# Exploring an antibody interface with prophage pi2 protein 40

The starting design is an antibody Fv, made of VH and VL chains, set against prophage pi2 protein 40.

Target sequence: MLKKVINVGGKEVAFRSSATVPRLYRAKFKRDIFKDLAKLESSYKGSKEEGEEFAIDDLEIFENVAYIMAYHADNTIPDNIDDWLDQFEMFSIYEVLPEILALWGTNLITDIDSKKNLKKVAGR

Starting design: VH: QVQLQQSGGGLVQPGGSMKIFCAASGFTFSKSYLDWVRQSPEKGLEWVAEIDFGGDSSETYYAESVKGRFTITRDDSKSRMSLQMNSLRAEDTGIYYCSGGPPQMGYWGQGTTVTVSS VL: DIQLTQTPLSLPVSLGDQASISCRSSQSIGEKYSSLFIHWYLQKPGQSPKLLIYKASERFSGVPDRFSGSGSGTDFTLKISSVEAEDLGVYFCSQDFEKATFGGGTKLEIK

Computed backbone of the complex, before any changes:
């Protein structure tokens, strides 16, 4: 379990990454977080290199991931994603995309190592 | 009105087992972290276990002193959680509180006493 | 584990006095944003702990505004602007940046 505080437009927001996040994401949004994040990373690279605009679906992917991780760290935030997003300056939440992806990557690495260790003990 | 009603507890011999329960109302149980915290004169308040939300597949976490001996579970359909305590030791003696709701450990049950003594 | 040290261990007061209770962590929690993980509880005699303040400064539901919390880094303070009889008991700070830990308690009592 990994918690981190990230400054979002001058507001300190707690995020939590754990092996539960993919399950929570699927339960709430009926989507595969791994596929959604892969699409988001591709769109982010395109945006930086060519000035391409993010599609609405790509922004929603990030919003959903950020919200789940924030709710996982702090269950007192608004239950409605739009109400949560309204607490931030316009676009400030999207400025922290690299930090959210980094925190997610750390959780993924830990989960893979745990699964590898379990298979090793169980004789694979 | 939020309520966490505990049941179970009592006297048990070292090496024995016991299960304690917590029934909750007044908050969205399925969206709450659930924790057990125990209290003793020697150690004060000591976190014991946590179960995340997300249904039957919720992640669990344990204090090192109880890992492998205690099992926290939840039943969202009954708004109920439990703590199975095996291989009990004298140092497990104390008052056990369940907790939940937003914020995490925001609401606490009335406590149930577990005494491990021969 | 993050250790929390409370001072004083006992705080005798007269009703109407201001009270101040300190909580110090053994290490900086989340660097400069540690306040998000510090919480305060009151345990009255014969009762379970009840949340007063979460995220260092947010009053929990039903908590009177005479209670306030502040702090950052390793140092956090709970203040009661005018102590009432119902405020007597043992105060605990806690952190949940990692596995939760609690301070040793501060007993608020009448002189």
């Amino acid at each position: 379990m990994l918690k981190k505080v990230i400054n979002v437009g001058g507001k300190e927001v707690a995020f939590r990454s754990s092996a539960t996040v993919p399950r929570l994401y699927r339960a709430k949004f009926k989507r595969d977080i791994f596929k959604d994040l892969a699409k988001l990373e591709s769109s982010y690279k395109g945006s930086k290199e060519e000035g391409e605009e993010f599609a609405i679906d790509d922004l929603e992917i990030f919003e959903n991931v950020a919200y789940i991780m924030a709710y996982h760290a702090d269950n007192t935030i608004p239950d409605n994603i739009d109400d949560w997003l309204d607490q931030f300056e316009m676009f400030s939440i999207y400025e922290v995309l690299p930090e959210i992806l980094a925190l997610w990557g750390t959780n993924l690495i830990t989960d893979i190592d745990s699964k590898k260790n379990l298979k090793k003990v169980a004789g694979r | 009105q939020v309520q966490l009603q505990q049941s179970g507890g009592g006297l048990v011999q070292p090496g024995g087992s016991m299960k304690i329960f917590c029934a909750a109302s007044g908050f969205t149980f399925s969206k709450s972290y659930l924790d057990w915290v125990r209290q003793s004169p020697e150690k004060g308040l000591e976190w014991v276990a946590e179960i995340d939300f997300g249904g039957d597949s919720s992640e669990t976490y344990y204090a090192e002193s109880v890992k492998g001996r205690f099992t926290i579970t939840r039943d969202d359909s009954k708004s109920r959680m439990s703590l199975q305590m095996n291989s009990l030791r004298a140092e497990d003696t104390g008052i056990y509180y369940c907790s939940g709701g937003p914020p995490q450990m925001g609401y606490w049950g009335q406590g149930t006493t577990v005494t491990v003594s021969s | 584990d993050i250790q929390l040290t409370q001072t004083p261990l006992s705080l005798p007061v007269s009703l109407g006095d201001q009270a101040s209770i300190s909580c110090r962590s053994s290490q900086s929690i989340g660097e400069k944003y540690s306040s998000l993980f510090i919480h305060w509880y009151l345990q009255k005699p014969g009762q379970s702990p009840k949340l007063l303040i979460y995220k260092a400064s947010e009053r929990f539901s039903g908590v009177p505004d005479r209670f306030s919390g502040s702090g950052s880094g390793t140092d956090f303070t709970l203040k009661i602007s005018s102590v009432e009889a119902e405020d007597l008991g043992v105060y605990f700070c806690s952190q949940d940046f990692e596995k939760a830990t609690f301070g040793g308690g501060t007993k608020l009592e009448i002189k």

All structures here are computed models, and every binding outcome is a prediction drawn from them, not a measurement. Numbering runs sequentially along each chain rather than by an antibody scheme. Binder residues are marked VH or VL.

VH E50 and D52 form salt bridges with target R16, VH Y33 hydrogen-bonds to target R16 and H72, and VH F53 rests on target L24 and Y71. CDR-H3 meets the target's N75–T76 loop, while CDR-L1 covers strand residues V5, E12 and A14. Each variant is built from, and compared with, the best design so far, called the reference.

## 1. VH P103K and VL Y33E

VH P103 rests on target T76, and VL Y33 on target V5 and E12. Does introducing these charges strengthen the binder's hold?

Result: No, predicted binding gets weaker, and the model cannot place the binder reliably. A glutamate beside target E12 may be repelled, though losing the proline could also matter.

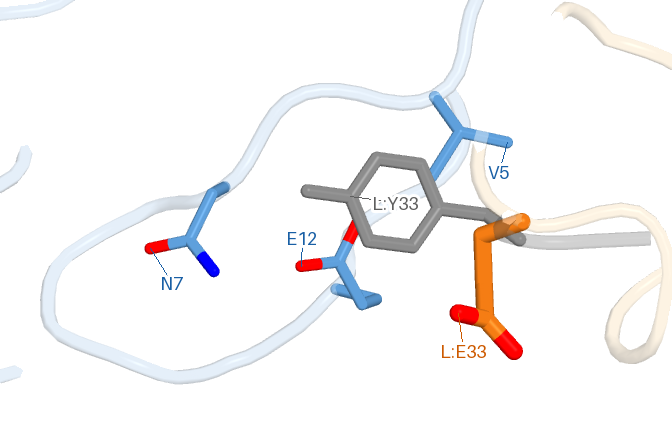
VL Y33E near target V5, N7 and E12, with the old side chain gray, the new one orange and target residues blue. Throughout, dashed lines are the polar contacts of just the one model drawn; the text counts only contacts that most of the models share.

## 2. VL Y54T and K55R

VL Y54 grazes target T76, while VL K55 hydrogen-bonds to it and forms a salt bridge with target D74. Does binding rise with these mutations?

Result: No, predicted binding falls sharply, with no dependable pose. Arginine keeps the charge but may not fit lysine's place, and threonine removes a ring that may support it.

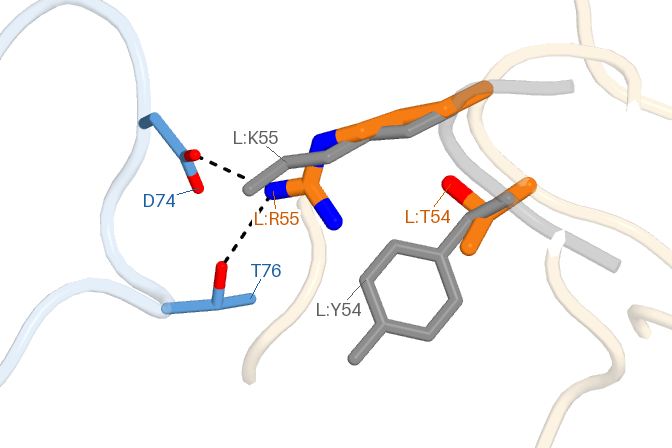
VL K55R and Y54T beside target D74 and T76.

## 3. VH G54S and VL F37D

VH G54 brushes target R23 and L24, and VL F37 lies against target V5 and A14. Do these polar replacements weaken the interaction?

Result: Yes, the predicted interaction is far weaker, and the binder's position becomes uncertain. Aspartate probably suits that nonpolar patch poorly, although the serine may share the blame.

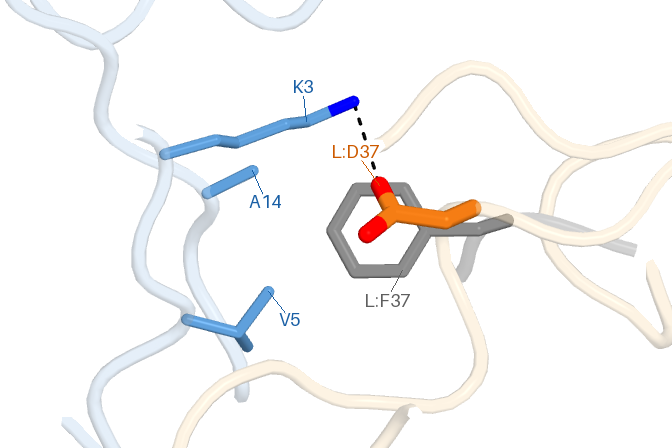
VL F37D with target K3, V5 and A14.

## 4. VH S57G and P102I

VH S57 skims target R23, and VH P102 sits against target N75. Does this pair strengthen the hold?

Result: Yes, it strengthens predicted binding and becomes the reference. VH I102 covers both target N75 and T76, while VH P103 eases off T76. The backbones of VH D56 and G101 gain hydrogen bonds to target R23 and N75, respectively. Both mutations free the backbone, which may let the loops settle closer.

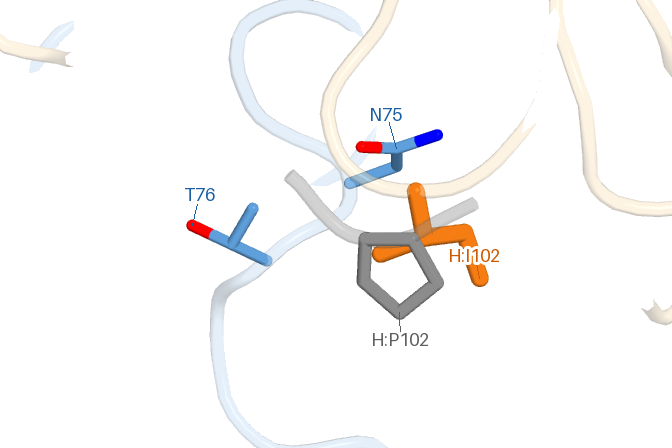
VH P102I against target N75 and T76.

## 5. VH S32W and P103E

Both original residues lightly touch target N75, and VH P103 also grazes target T76. Does binding rise?

Result: No, it is predicted to fall steeply, and no reliable pose emerges. Tryptophan may crowd the site, or glutamate may sit badly near target D74.

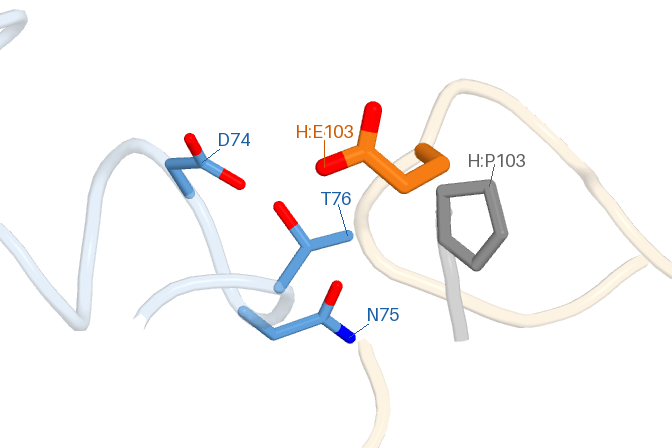
VH P103E with target D74, N75 and T76, the variant laid onto the earlier design's pose.

## 6. VH S32T and G101N

VH S32 lies at the edge of target N75, to which the VH G101 backbone hydrogen-bonds. Do these modest enlargements weaken the interaction?

Result: Yes, greatly, in the prediction, and the pose is uncertain. Perhaps there is little room around target N75, or CDR-H3 needs a bend that glycine makes easily.

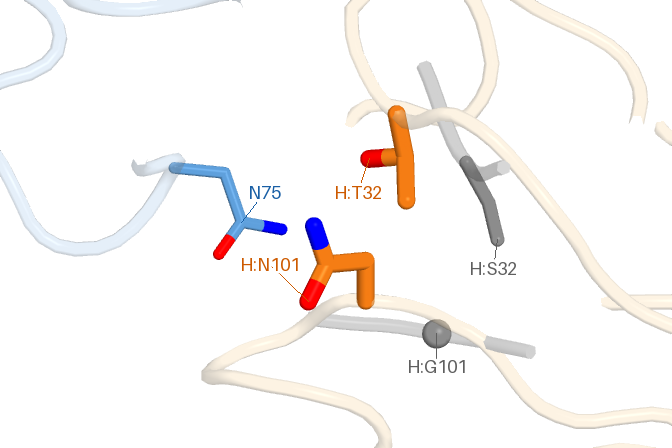
VH G101N and S32T near target N75.

## 7. VH S58D and VL D96W

VH S58 just reaches target T20, and VL D96 hydrogen-bonds through its backbone to target K3. Do these mutations strengthen the hold?

Result: No, predicted binding stays roughly where it was, so the reference stands. VL W96 keeps the backbone bond, which needs no particular side chain, while VH D58 makes no lasting contact. Hydrogen bonds gained at target R16 and K3 may offset those lost at R23 and T20.

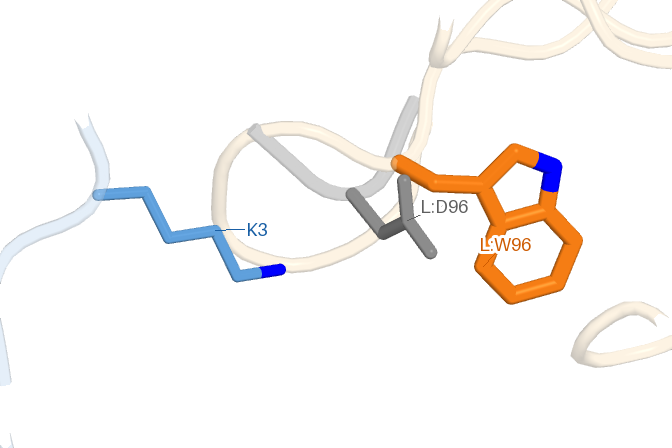
VL D96W beside target K3.

## 8. VH G101N and VL F37L

The VH G101 backbone bonds to target N75, and VL F37 covers target K3, V5 and A14. Does binding rise with this combination?

Result: No, predicted binding drops heavily, without a trustworthy pose. VH G101N has now appeared in both this setback and variant 6, making it a suspect, but leucine may also cover the strands less well than a ring.

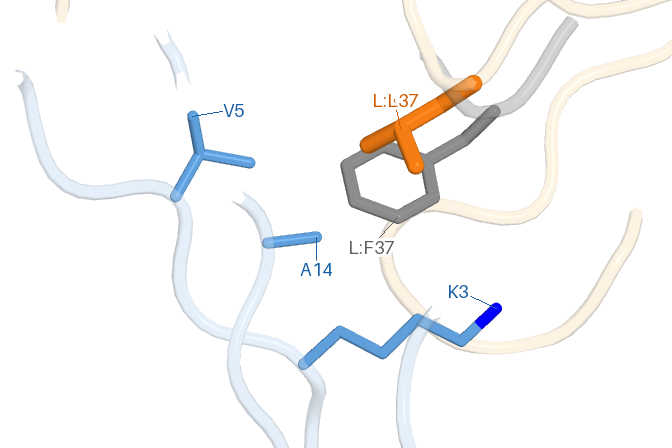
VL F37L with target K3, V5 and A14.

## 9. VH F53S and VL F37Y

VH F53 leans on target L24 and Y71, and VL F37 on target K3, V5 and A14. Does replacing both weaken the interaction?

Result: Yes, it is predicted to be much weaker, and the binder finds no clear placement. Each mutation brings a hydroxyl to a largely nonpolar contact, a plausible cost at either site.

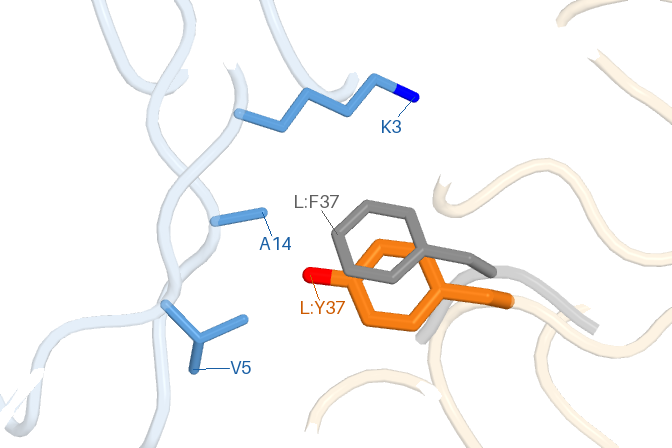
VL F37Y with target K3, V5 and A14.

## 10. VH Q104R and VL S34P

VH Q104 glances off target N75, while VL S34 has no consistent target contact. Does this pair strengthen the hold?

Result: Yes, predicted binding strengthens, and this becomes the reference. The contacts do not explain it: VH R104 approaches the like charge of target K3, VL P34 stays off the target, and VH Y33 loses its packing on target H72. Proline might steady CDR-L1.

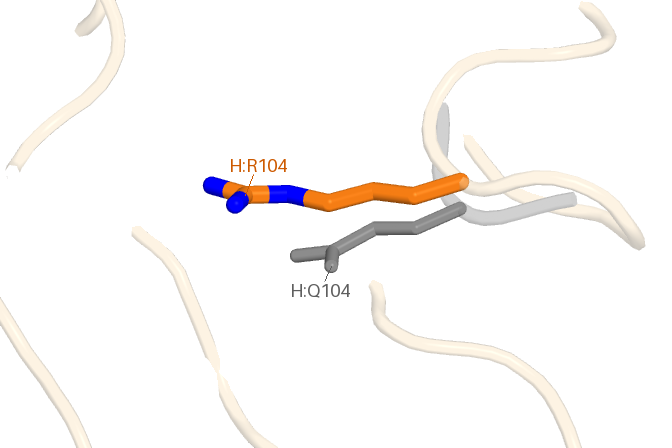
VH Q104R, with no target residue close enough to be drawn.

## 11. VL F37W and F97Y

VL F37 spans target K3, V5 and A14, and VL F97 also presses on K3. Does binding rise with larger aromatics?

Result: No, predicted binding falls. VL W37 covers the same residues and VL Y97 adds hydrogen bonds to target K3, but VH E59 loses its backbone bond to target T20. The extra bulk may shift the whole Fv.

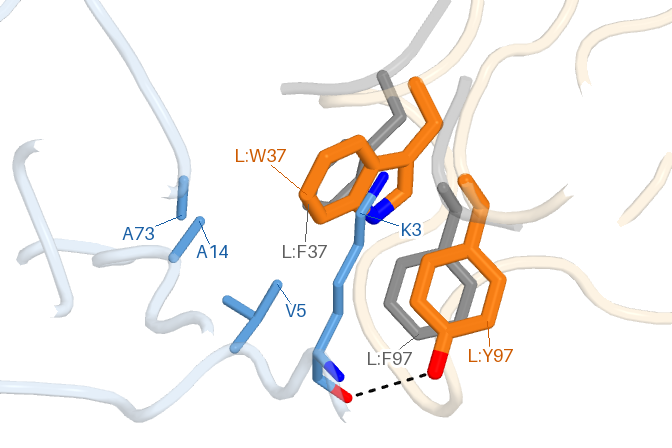
VL F37W and F97Y with target K3, V5, A14 and A73.

## 12. VL F37Y and D96Y

VL F37 still sits on target K3, V5 and A14, and the VL D96 backbone bonds to K3. Do tyrosines here weaken the interaction?

Result: Yes, the modelled interaction weakens. VL Y37 misses target A14, and VL Y96 only brushes target K3. VH Y33 and Y61 gain hydrogen bonds, but VH G54 and G57 lose theirs to target R23. Since position 96 accepted tryptophan in variant 7, the hydroxyl at 37 seems the likelier cause.

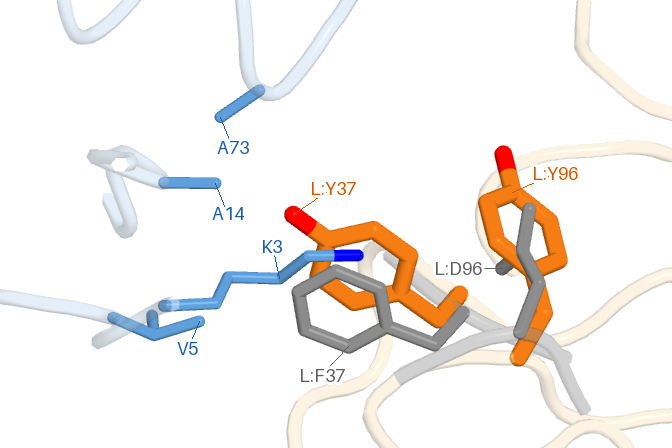
VL F37Y and D96Y with target K3, V5, A14 and A73.

## 13. VL K32G and Y33L

VL K32 has no regular target contact, and VL Y33 now rests only on target E12. Do smaller residues strengthen the hold?

Result: Yes, they strengthen predicted binding and pass into the reference. VL L33 keeps the E12 contact, VL G32 stays clear, and VH G54 loses its backbone bond to target R23. No new contact accounts for the gain; CDR-L1 may simply fit more comfortably.

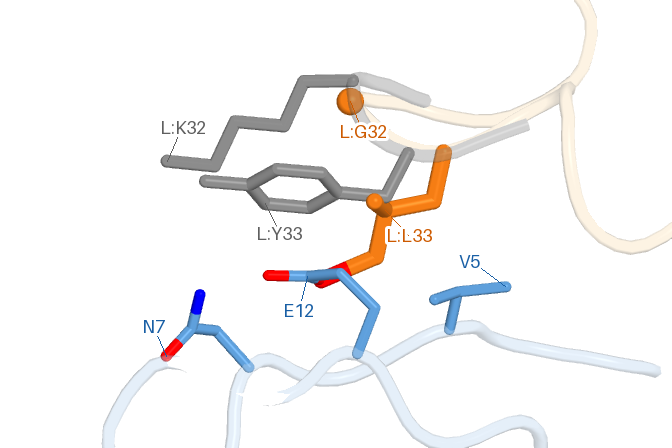
VL Y33L and K32G near target V5, N7 and E12.

## 14. VH F53P and VL L36Y

VH F53 contacts target L24, Y71 and N75, and VL L36 contacts target V5 and E12. Does binding rise after these mutations?

Result: Yes, predicted binding rises, and the reference takes both. VL Y36 shifts onto target A14 and D74, hydrogen-bonding to the latter. VH P53 keeps only target L24, and VH D52 trades its salt bridge with target R16 for a hydrogen bond to T20. Tyrosine's reach and hydroxyl plausibly help, while proline, unlike the earlier serine, preserves a nonpolar surface.

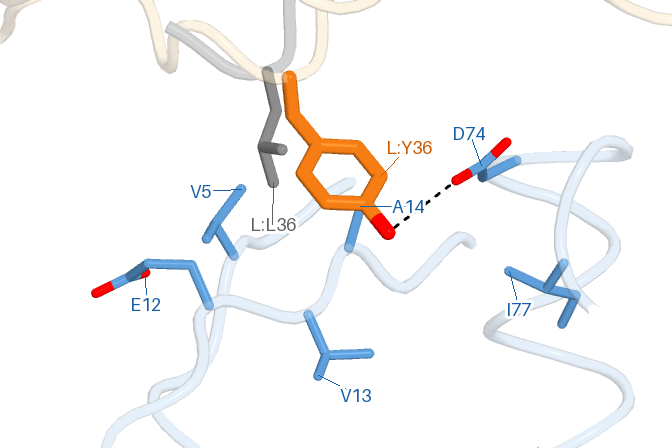
VL L36Y with target V5, E12, V13, A14, D74 and I77.

## 15. VH S58Q and P103Y

VH S58 grazes target R23, and VH P103 rests on target T76. Do these longer side chains weaken the interaction?

Result: Yes, the predicted interaction weakens greatly. Both new residues keep those contacts, but VH I102 stops packing on target N75 and T76, and the backbone bond to N75 moves from VH G101 to I102. Proline probably holds CDR-H3 in shape, consistent with the earlier lysine and glutamate variants.

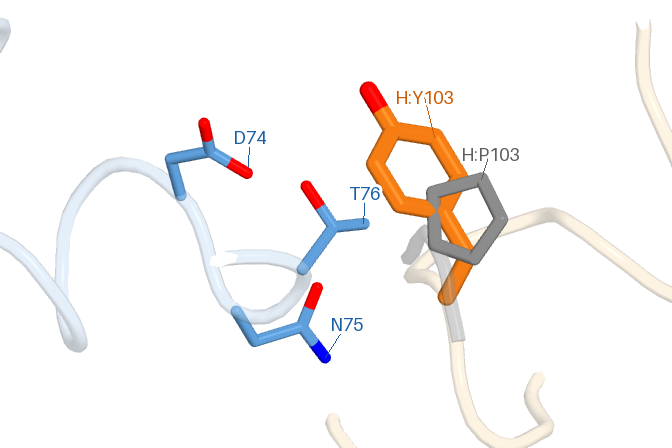
VH P103Y with target D74, N75 and T76.

## What the predictions favor

The best design is variant 14, predicted to bind far better than the start, with a confidently modelled interface. It carries VH F53P, S57G, P102I and Q104R, and VL K32G, Y33L, S34P and L36Y.

Final design: VH: QVQLQQSGGGLVQPGGSMKIFCAASGFTFSKSYLDWVRQSPEKGLEWVAEIDPGGDGSETYYAESVKGRFTITRDDSKSRMSLQMNSLRAEDTGIYYCSGGIPRMGYWGQGTTVTVSS VL: DIQLTQTPLSLPVSLGDQASISCRSSQSIGEGLPSYFIHWYLQKPGQSPKLLIYKASERFSGVPDRFSGSGSGTDFTLKISSVEAEDLGVYFCSQDFEKATFGGGTKLEIK

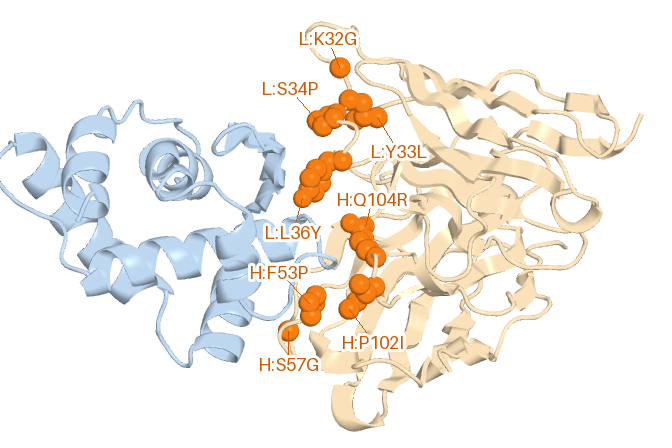
The final complex, with the target pale blue, the binder pale orange and side chains that differ from the start as orange spheres.

Because mutations came in pairs, preferences at single positions remain inferences. At the target's D74–T76 loop, the predictions favor a flexible VH G101, a hydrophobic VH I102 and a rigid VH P103. VL K55 supplies a positive charge and VL Y36 a hydroxyl for target D74, while VL Y54 lies against T76.

On the target's strands, they favor phenylalanine at VL 37, with VL F97 and the backbone of VL 96 meeting target K3. Elsewhere, the best model keeps an acidic VH E50 for target R16, an aromatic VH Y33 for target H72, a nonpolar VH 53 for target L24, and CDR-H2 backbone bonds to target R23.

The predictions argue against replacing VL F37 or VH P103, enlarging VH S32 or G101, altering VL Y54 and K55 together, or placing an acid beside target E12.